Designing a minibinder against a dipteran peptidyl-tRNA hydrolase

Target, peptidyl-tRNA hydrolase from Diptera: MLDEKQVVSGLIVLLSFFVGYKYGIKVTESRKGPSEESSGKNGSFIFSDHLRGDYKMVLVVRNDLKMGKGKIAAQCGHASVGAFENGMKKCPQLVHRWNCSGSAKIAVKVESEGELNEIHKKAKSLGLNCCVIRDAGRTQLEPNTKTVLAVGPGLVREIDQVTGHLKLL

Starting binder, 69 residues: DDDEDKIFIRFEFRDDGPGGFFLKFEFQYSDPNGNSLFIFFYYYYNGDRAVFNFDIIIVYDDRIIFRSF

Co-folded model of the target and the binder:
């Protein structure tokens, strides 16, 4: 199934991740004071009742564009990364909880830009984290075409208000 | 040549000053048959805690399999 080139490339990625991970841990340890490790300030993380529950991210894909599977995968990956980045700025505790609970992602589809825009508008009106991915024009799509909308990460109940009616991709 | 395997790798690093940093990594592999492997890793340190996410997306036999860690 996977050949040697795929395995070698994967190993390079894992090594880069391992180096980045160890470097990040090292910086975190040097910034903590001795008393912080066992104090009530565990990671600046305050767990509130309105944030209890299950978490997910929903990737809303423009099915009408008839993108190939590889293009869909790439755009979904970019949307996931973008939503994480934006979420860490806007609602980092929520992203942390989503990440600790399994980083669930669900792919759904819409059949027009108008439908995508309605989902995006509703998500924003509810204060949900979002990220829109546009094509850079390096494929058969026109430049700046919206391809995927990530909604979340967030509470399943809140995300479902916006995306729960959409069909799975 | 379009009938050979293709690899794309991208690193992005952003120093958020004394508060932290953001690391993004993307790996794409595709063969001539349309089978593909995508790995997305992102790591955010905000000055107190680090959070990371690791996505593996496999396109095989015209199906998409999405796994997160």
């Amino acid at each position: 199934m996977l050949d040697e080139k795929q395995v070698v490339s994967g190993l390079i990625v894992l090594l880069s991740f391992f180096v980045g991970y160890k470097y990040g841990i090292k910086v975190t340890e040097s910034r903590k004071g001795p008393s912080e490790e066992s104090s009530g300030k565990n990671g600046s993380f305050i767990f509130s009742d309105h944030l209890r529950g299950d978490y997910k991210m929903v990737l809303v894909v423009r099915n009408d564009l008839k993108m190939g599977k590889g293009k869909i995968a790439a755009q979904c990956g970019h949307a996931s990364v973008g939503a994480f980045e934006n979420g860490m700025k806007k609602c980092p505790q929520l992203v942390h909880r989503w990440n600790c609970s399994g980083s669930a992602k669900i792919a759904v589809k819409v059949e027009s830009e108008g439908e995508l825009n309605e989902i995006h508008k509703k998500a924003k009106s509810l204060g949900l984290n979002c990220c829109v991915i546009r094509d850079a024009g390096r494929t058969q799509l026109e430049p700046n075409t919206k391809t995927v909308l990530a909604v979340g990460p967030g509470l399943v109940r809140e995300i479902d208000q916006v995306t729960g009616h959409l069909k799975l991709l | 040549d379009d009938d050979e395997d293709k690899i794309f790798i991208r690193f992005e690093f952003r120093d958020d000053g004394p508060g932290g940093f953001f690391l993004k990594f993307e790996f794409q592999y595709s063969d001539p048959n349309g089978n593909s492997l995508f790995i997305f890793f992102y790591y955010y340190y905000n000055g107190d805690r680090a959070v990371f996410n690791f996505d593996i997306i496999i396109v095989y036999d015209d199906r998409i399999i999405f796994r997160s860690f």

The binder lays a five-stranded sheet against a mostly helical site. The target's surface runs from K69 and the small G70, A73, A74 and G77, past H78, to hydrophobic V81, F84 and M88, bordered by polar E85, N99 and K105. All structures and binding effects here come from computer prediction, with nothing measured experimentally.

Each candidate makes replacements in the reference, the best binder so far, and is compared with it.

The first candidate, N53R, replaces an asparagine that hydrogen-bonds to target N99, S103 and K105. It underperforms in silico, with no reliable placement on the target. Arginine may be hard to accommodate beside positive K105 in this particular design.

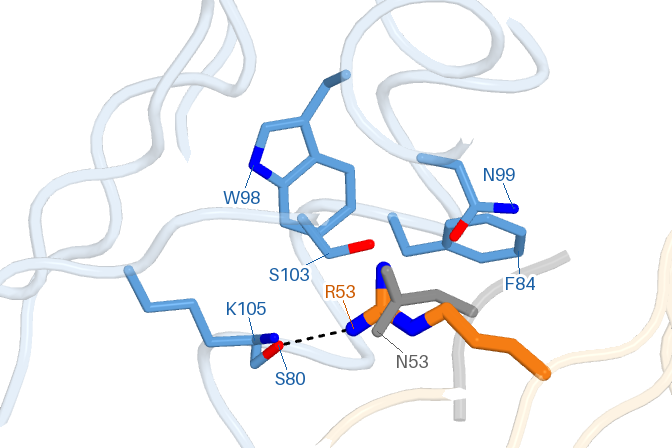
N53R near target N99, S103 and K105, with the old side chain gray, the new one orange and target residues blue. In every panel, a dashed line is a polar contact in that particular model; some don't hold up in repeat predictions, and the text doesn't count them.

F22N/F27H changes two phenylalanines, the first resting on target F84 and E85, the second on S9. Predicted binding is essentially unchanged, and the reference stays. Binder N22 makes no lasting contact, while H27 hydrogen-bonds to target S9 and touches V13, so loss and gain may cancel.

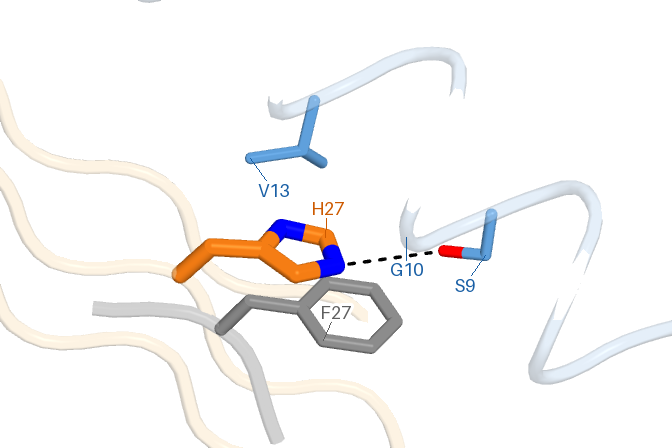
F27H beside target S9, G10 and V13.

D16Y replaces a first-strand aspartate that has no stable partner on the target. It outperforms in silico and becomes the reference. The binder shifts, and the tyrosine hydrogen-bonds to target E85 and lies against K89. Its longer reach probably helps, as may removing a negative charge near E85.

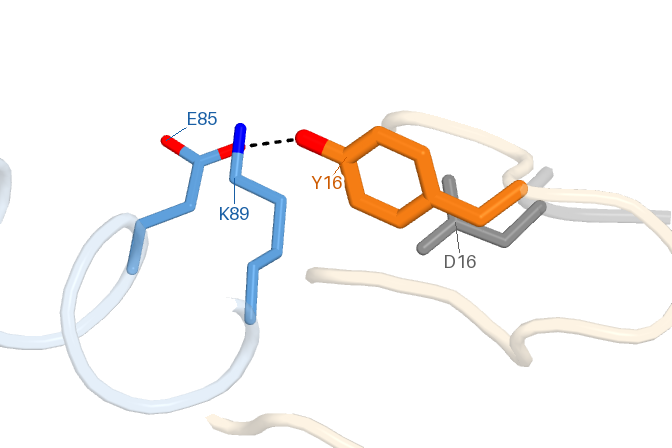
D16Y beside target E85 and K89, with the old binder overlaid on the new pose.

V51I enlarges a valine touching target F84, M88, H96 and N99. Predicted binding is reduced. Isoleucine keeps the same partners in a shifted pose, so the contacts do not explain the loss.

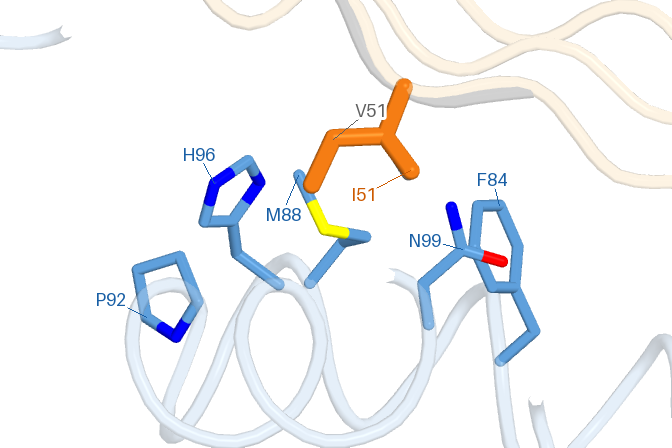
V51I among target F84, M88, H96 and N99.

F40G/I64V removes a ring lying on target G77, H78 and V81 and shortens an isoleucine touching K69 and I72. Predicted binding is greatly reduced, and no dependable pose emerges. Glycine probably leaves a cavity and loosens the central strand, though I64V may contribute.

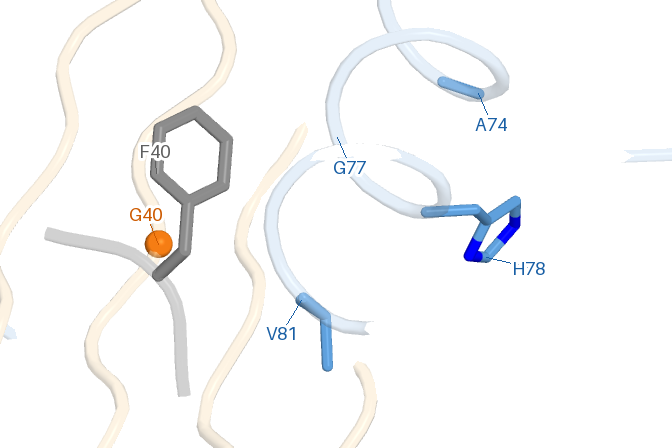
F40G opposite target A74, G77, H78 and V81.

In F25H/Y44L, binder F25 has no consistent contact, whereas Y44 covers target F84, E85, M88 and K89. The pair underperforms in silico. The histidine reaches target V13, S16 and F17, but the leucine loses K89. Losing the broad ring may outweigh those additions, although neither replacement is tested alone.

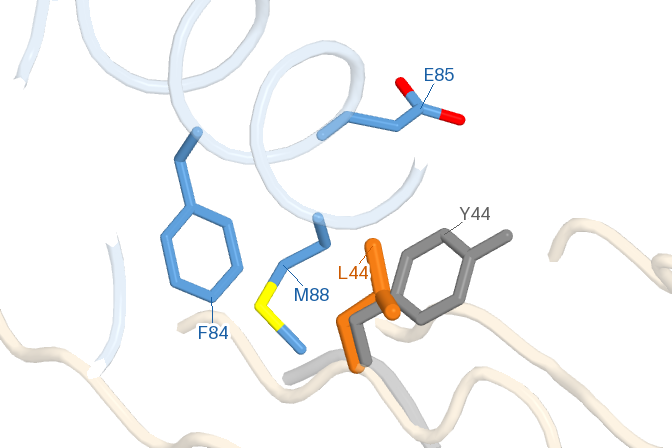
Y44L beside target F84, E85 and M88.

F41I/I57T alters a phenylalanine without a regular partner and an isoleucine resting on target A73. The candidate underperforms badly in silico and cannot be placed with confidence. Polar threonine may suit the alanine's methyl group poorly, but this pair cannot separate the two effects.

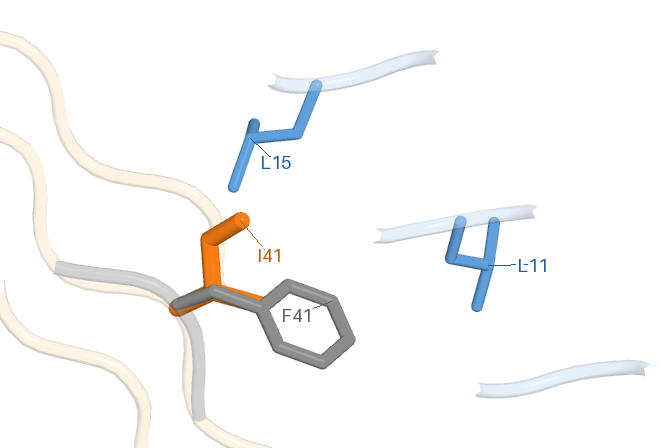
F41I overlaid on the earlier pose, with target L11 and L15.

V59H replaces a valine lying against target K69. Predicted binding is sharply reduced, leaving the pose uncertain. Compact, strand-favoring valine plausibly fits the lysine's hydrocarbon stem better than a larger, polar ring does.

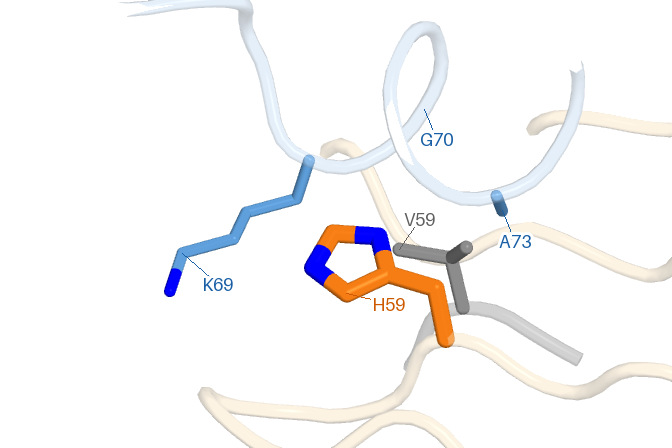
V59H near target K69, G70 and A73.

E26K/F41H reverses the charge of a glutamate hydrogen-bonded to target H78 and changes the unengaged binder F41. The result is reduced predicted binding. The histidine meets target F17, while the lysine only grazes A74 and H78. A positive charge may be unwelcome there, next to the binder's own K24, though F41H could also be responsible.

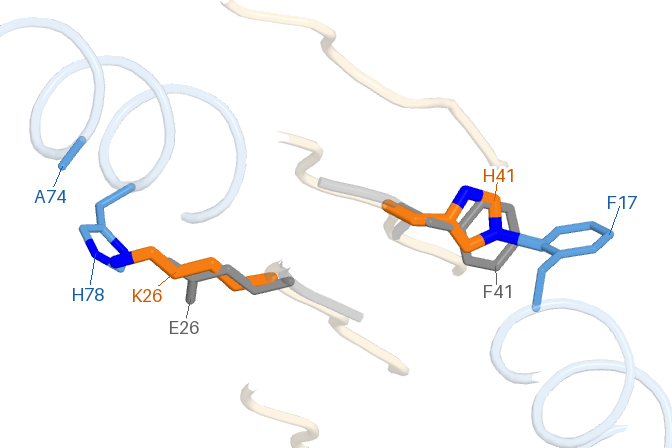
E26K/F41H with target F17, A74 and H78.

R14N/F38W replaces an arginine salt-bridged to target E85 and a phenylalanine covering G70, A73 and A74. It underperforms by a wide margin in silico. The salt bridge disappears, and tryptophan keeps the alanines but loses G70. Lost charge pairing, an oversized ring or both could account for this.

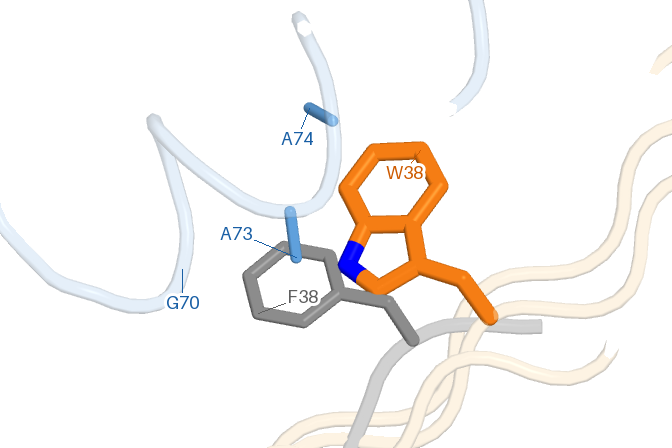
F38W over target G70, A73 and A74.

F22S/Y44S exchanges two rings for serines. Both rings touch target F84 and E85, with the first also reaching V81 and the second M88 and K89. Predicted binding is greatly reduced, with no trustworthy pose. Serines are probably too small and polar to cover this largely hydrophobic patch.

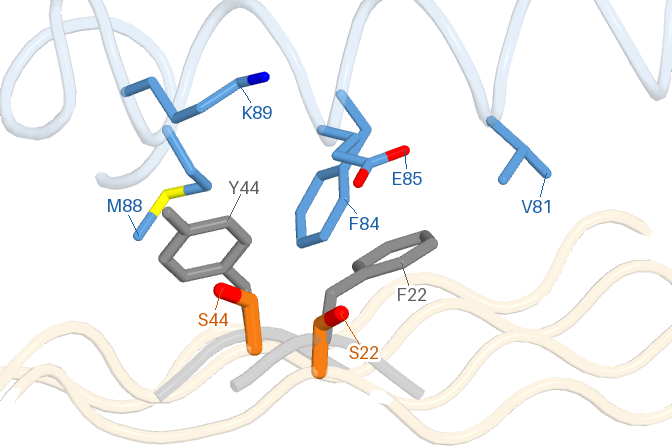
F22S/Y44S overlaid on the earlier pose, with target V81, F84, E85, M88 and K89.

I58W/V59Y enlarges binder I58, which has no persistent contact, and V59, the partner of target K69. The candidate underperforms severely in silico, and its placement is unresolved. Together with V59H, this suggests little room for a ring at position 59, although the tryptophan may also hurt.

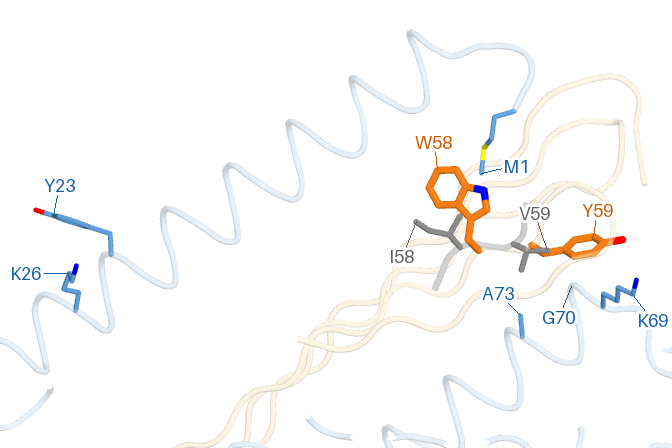
I58W/V59Y with target residues including Y23, K69 and A73.

N53R/R63K revisits binder N53, now hydrogen-bonded only to target S103, and changes an arginine with no stable contact. Predicted binding is improved, and both replacements join Y16 in the reference. Binder R53 lies against target F84 and N99 and hydrogen-bonds to N99 and S103, despite the nearby positive K105, while binder K63 stays unengaged. Y16 may have shifted the binder enough to admit the arginine that fared poorly earlier, but a role for R63K cannot be excluded.

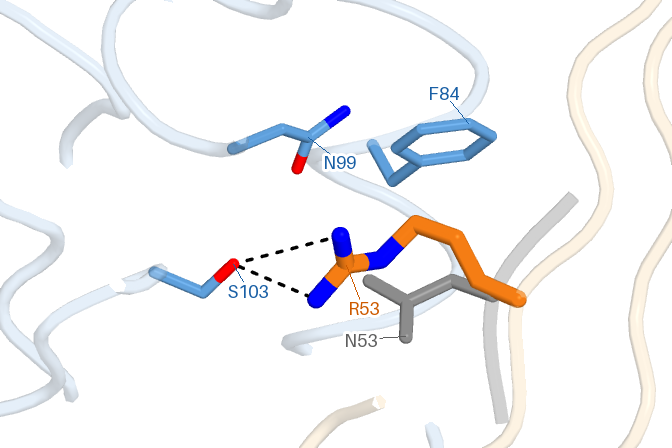
N53R beside target F84, N99 and S103.

R49D/V51L changes a loop arginine that brushes target P92 and Q93, and a valine now touching only F84. It outperforms in silico, and both replacements are carried forward. The aspartate hydrogen-bonds to target H96, while the leucine spans F84, M88, H96 and N99. Leucine branches farther from the backbone than valine or isoleucine and may fit better, though the aspartate could equally supply the gain.

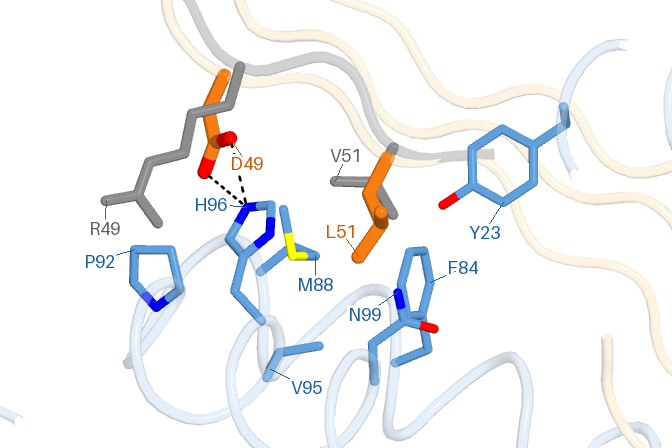
R49D/V51L with target F84, M88, H96 and N99.

G19N/F41I replaces a loop glycine with no settled contact and a phenylalanine now just skimming target F17. Predicted binding is about the same, so the reference stands. The asparagine grazes target T28 and K32, and the isoleucine rests on F17. This tolerance points toward I57T as the likelier problem in the earlier F41I/I57T pair.

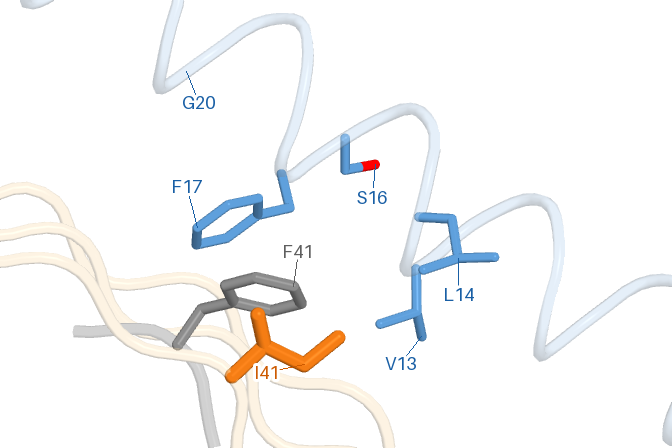
F41I near target V13, F17 and G20.

G19N/K24L combines that loop replacement with a change to a lysine lying on target V81. It ties with the reference in silico and is not kept. The asparagine finds no lasting partner and the leucine still touches V81, suggesting that a hydrocarbon surface suffices there.

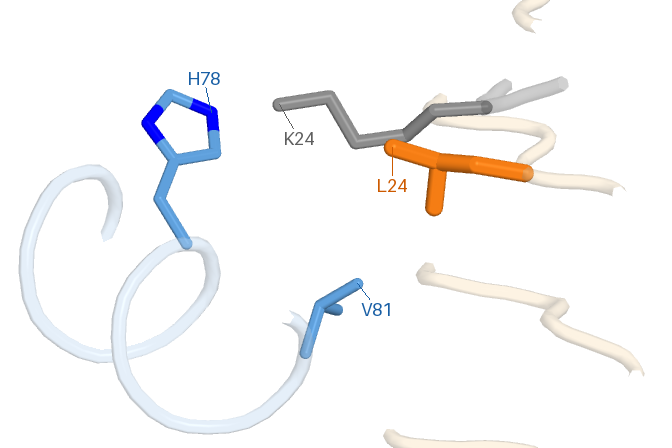
K24L beside target H78 and V81.

E26N shortens and neutralizes the glutamate that touches and hydrogen-bonds to target H78. Predicted binding is roughly unchanged, and the glutamate stays. Asparagine hardly reaches H78, but binder K24 picks up a hydrogen bond to it, perhaps compensating.

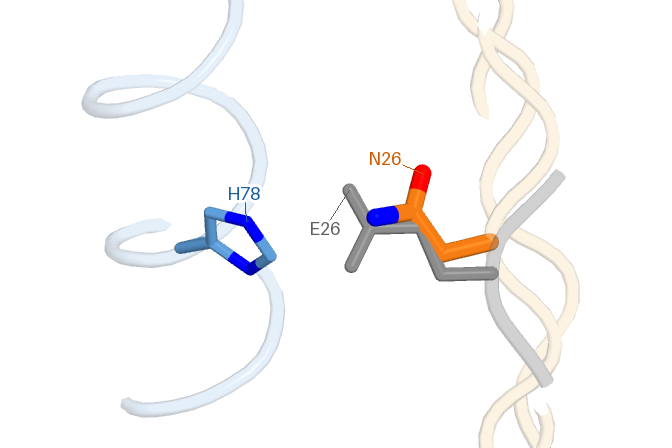
E26N beside target H78.

R14Y/F69R replaces the arginine paired with target E85 and the binder's terminal phenylalanine, which has no regular contact. Predicted binding is strongly reduced, and the pose becomes unreliable. Both candidates lacking R14 fare badly, which implicates its salt bridge, but each carries a second replacement.

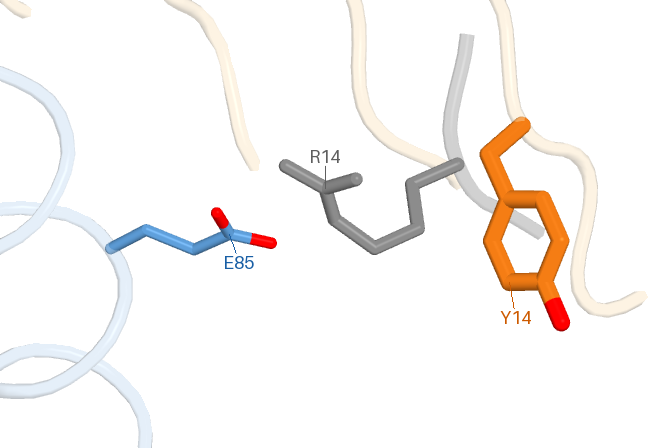
R14Y overlaid on the earlier pose, beside target E85.

D49N/L51P alters the aspartate bonded to target H96 and the leucine spanning F84, M88, H96 and N99. It underperforms heavily in silico. Neither new residue holds a contact. Proline lacks the backbone NH used in strand pairing and probably distorts this region, though the lost charge may matter too.

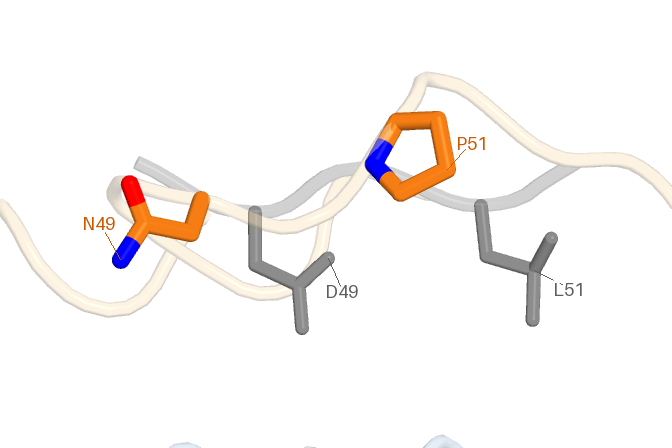
D49N/L51P, with no target residue close enough to draw.

The best design overall carries D16Y/R49D/V51L/N53R/R63K. It far outperforms the start in silico, and its interface is predicted with confidence.

Final binder: DDDEDKIFIRFEFRDYGPGGFFLKFEFQYSDPNGNSLFIFFYYYYNGDDALFRFDIIIVYDDKIIFRSF

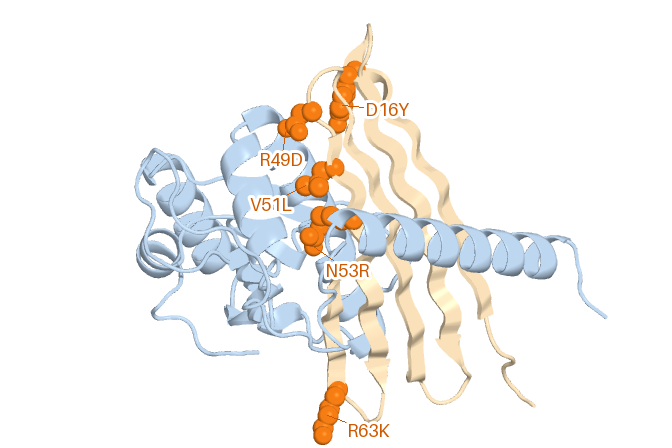
The final complex, with the target pale blue, the binder pale orange and side chains that differ from the start as orange spheres.

The predictions favor a sheet that presents a broad hydrophobic face to this target. Binder F38 and F40 cover the small residues from target G70 to G77, while binder F22, Y42 and Y44 surround target F84. Leucine appears to suit binder position 51, and aliphatic I57, V59 and I64 suit the end near target K69 and A73.

Around that face, they favor polar side chains that reach a partner: binder R14 and Y16 for target E85, binder D49 for target H96 and, depending on the surrounding sequence, binder R53 for target N99 and S103. Only Y16's benefit is shown in isolation. Binder positions 19, 22, 24, 26, 27 and 41 tolerate some change.

The predictions disfavor histidine at binder position 59 and isoleucine at 51. With the uncertainty of paired replacements, they also argue against removing R14, shrinking F40 or Y44, enlarging F38, and placing lysine at 26, proline at 51, threonine at 57 or tyrosine at 59.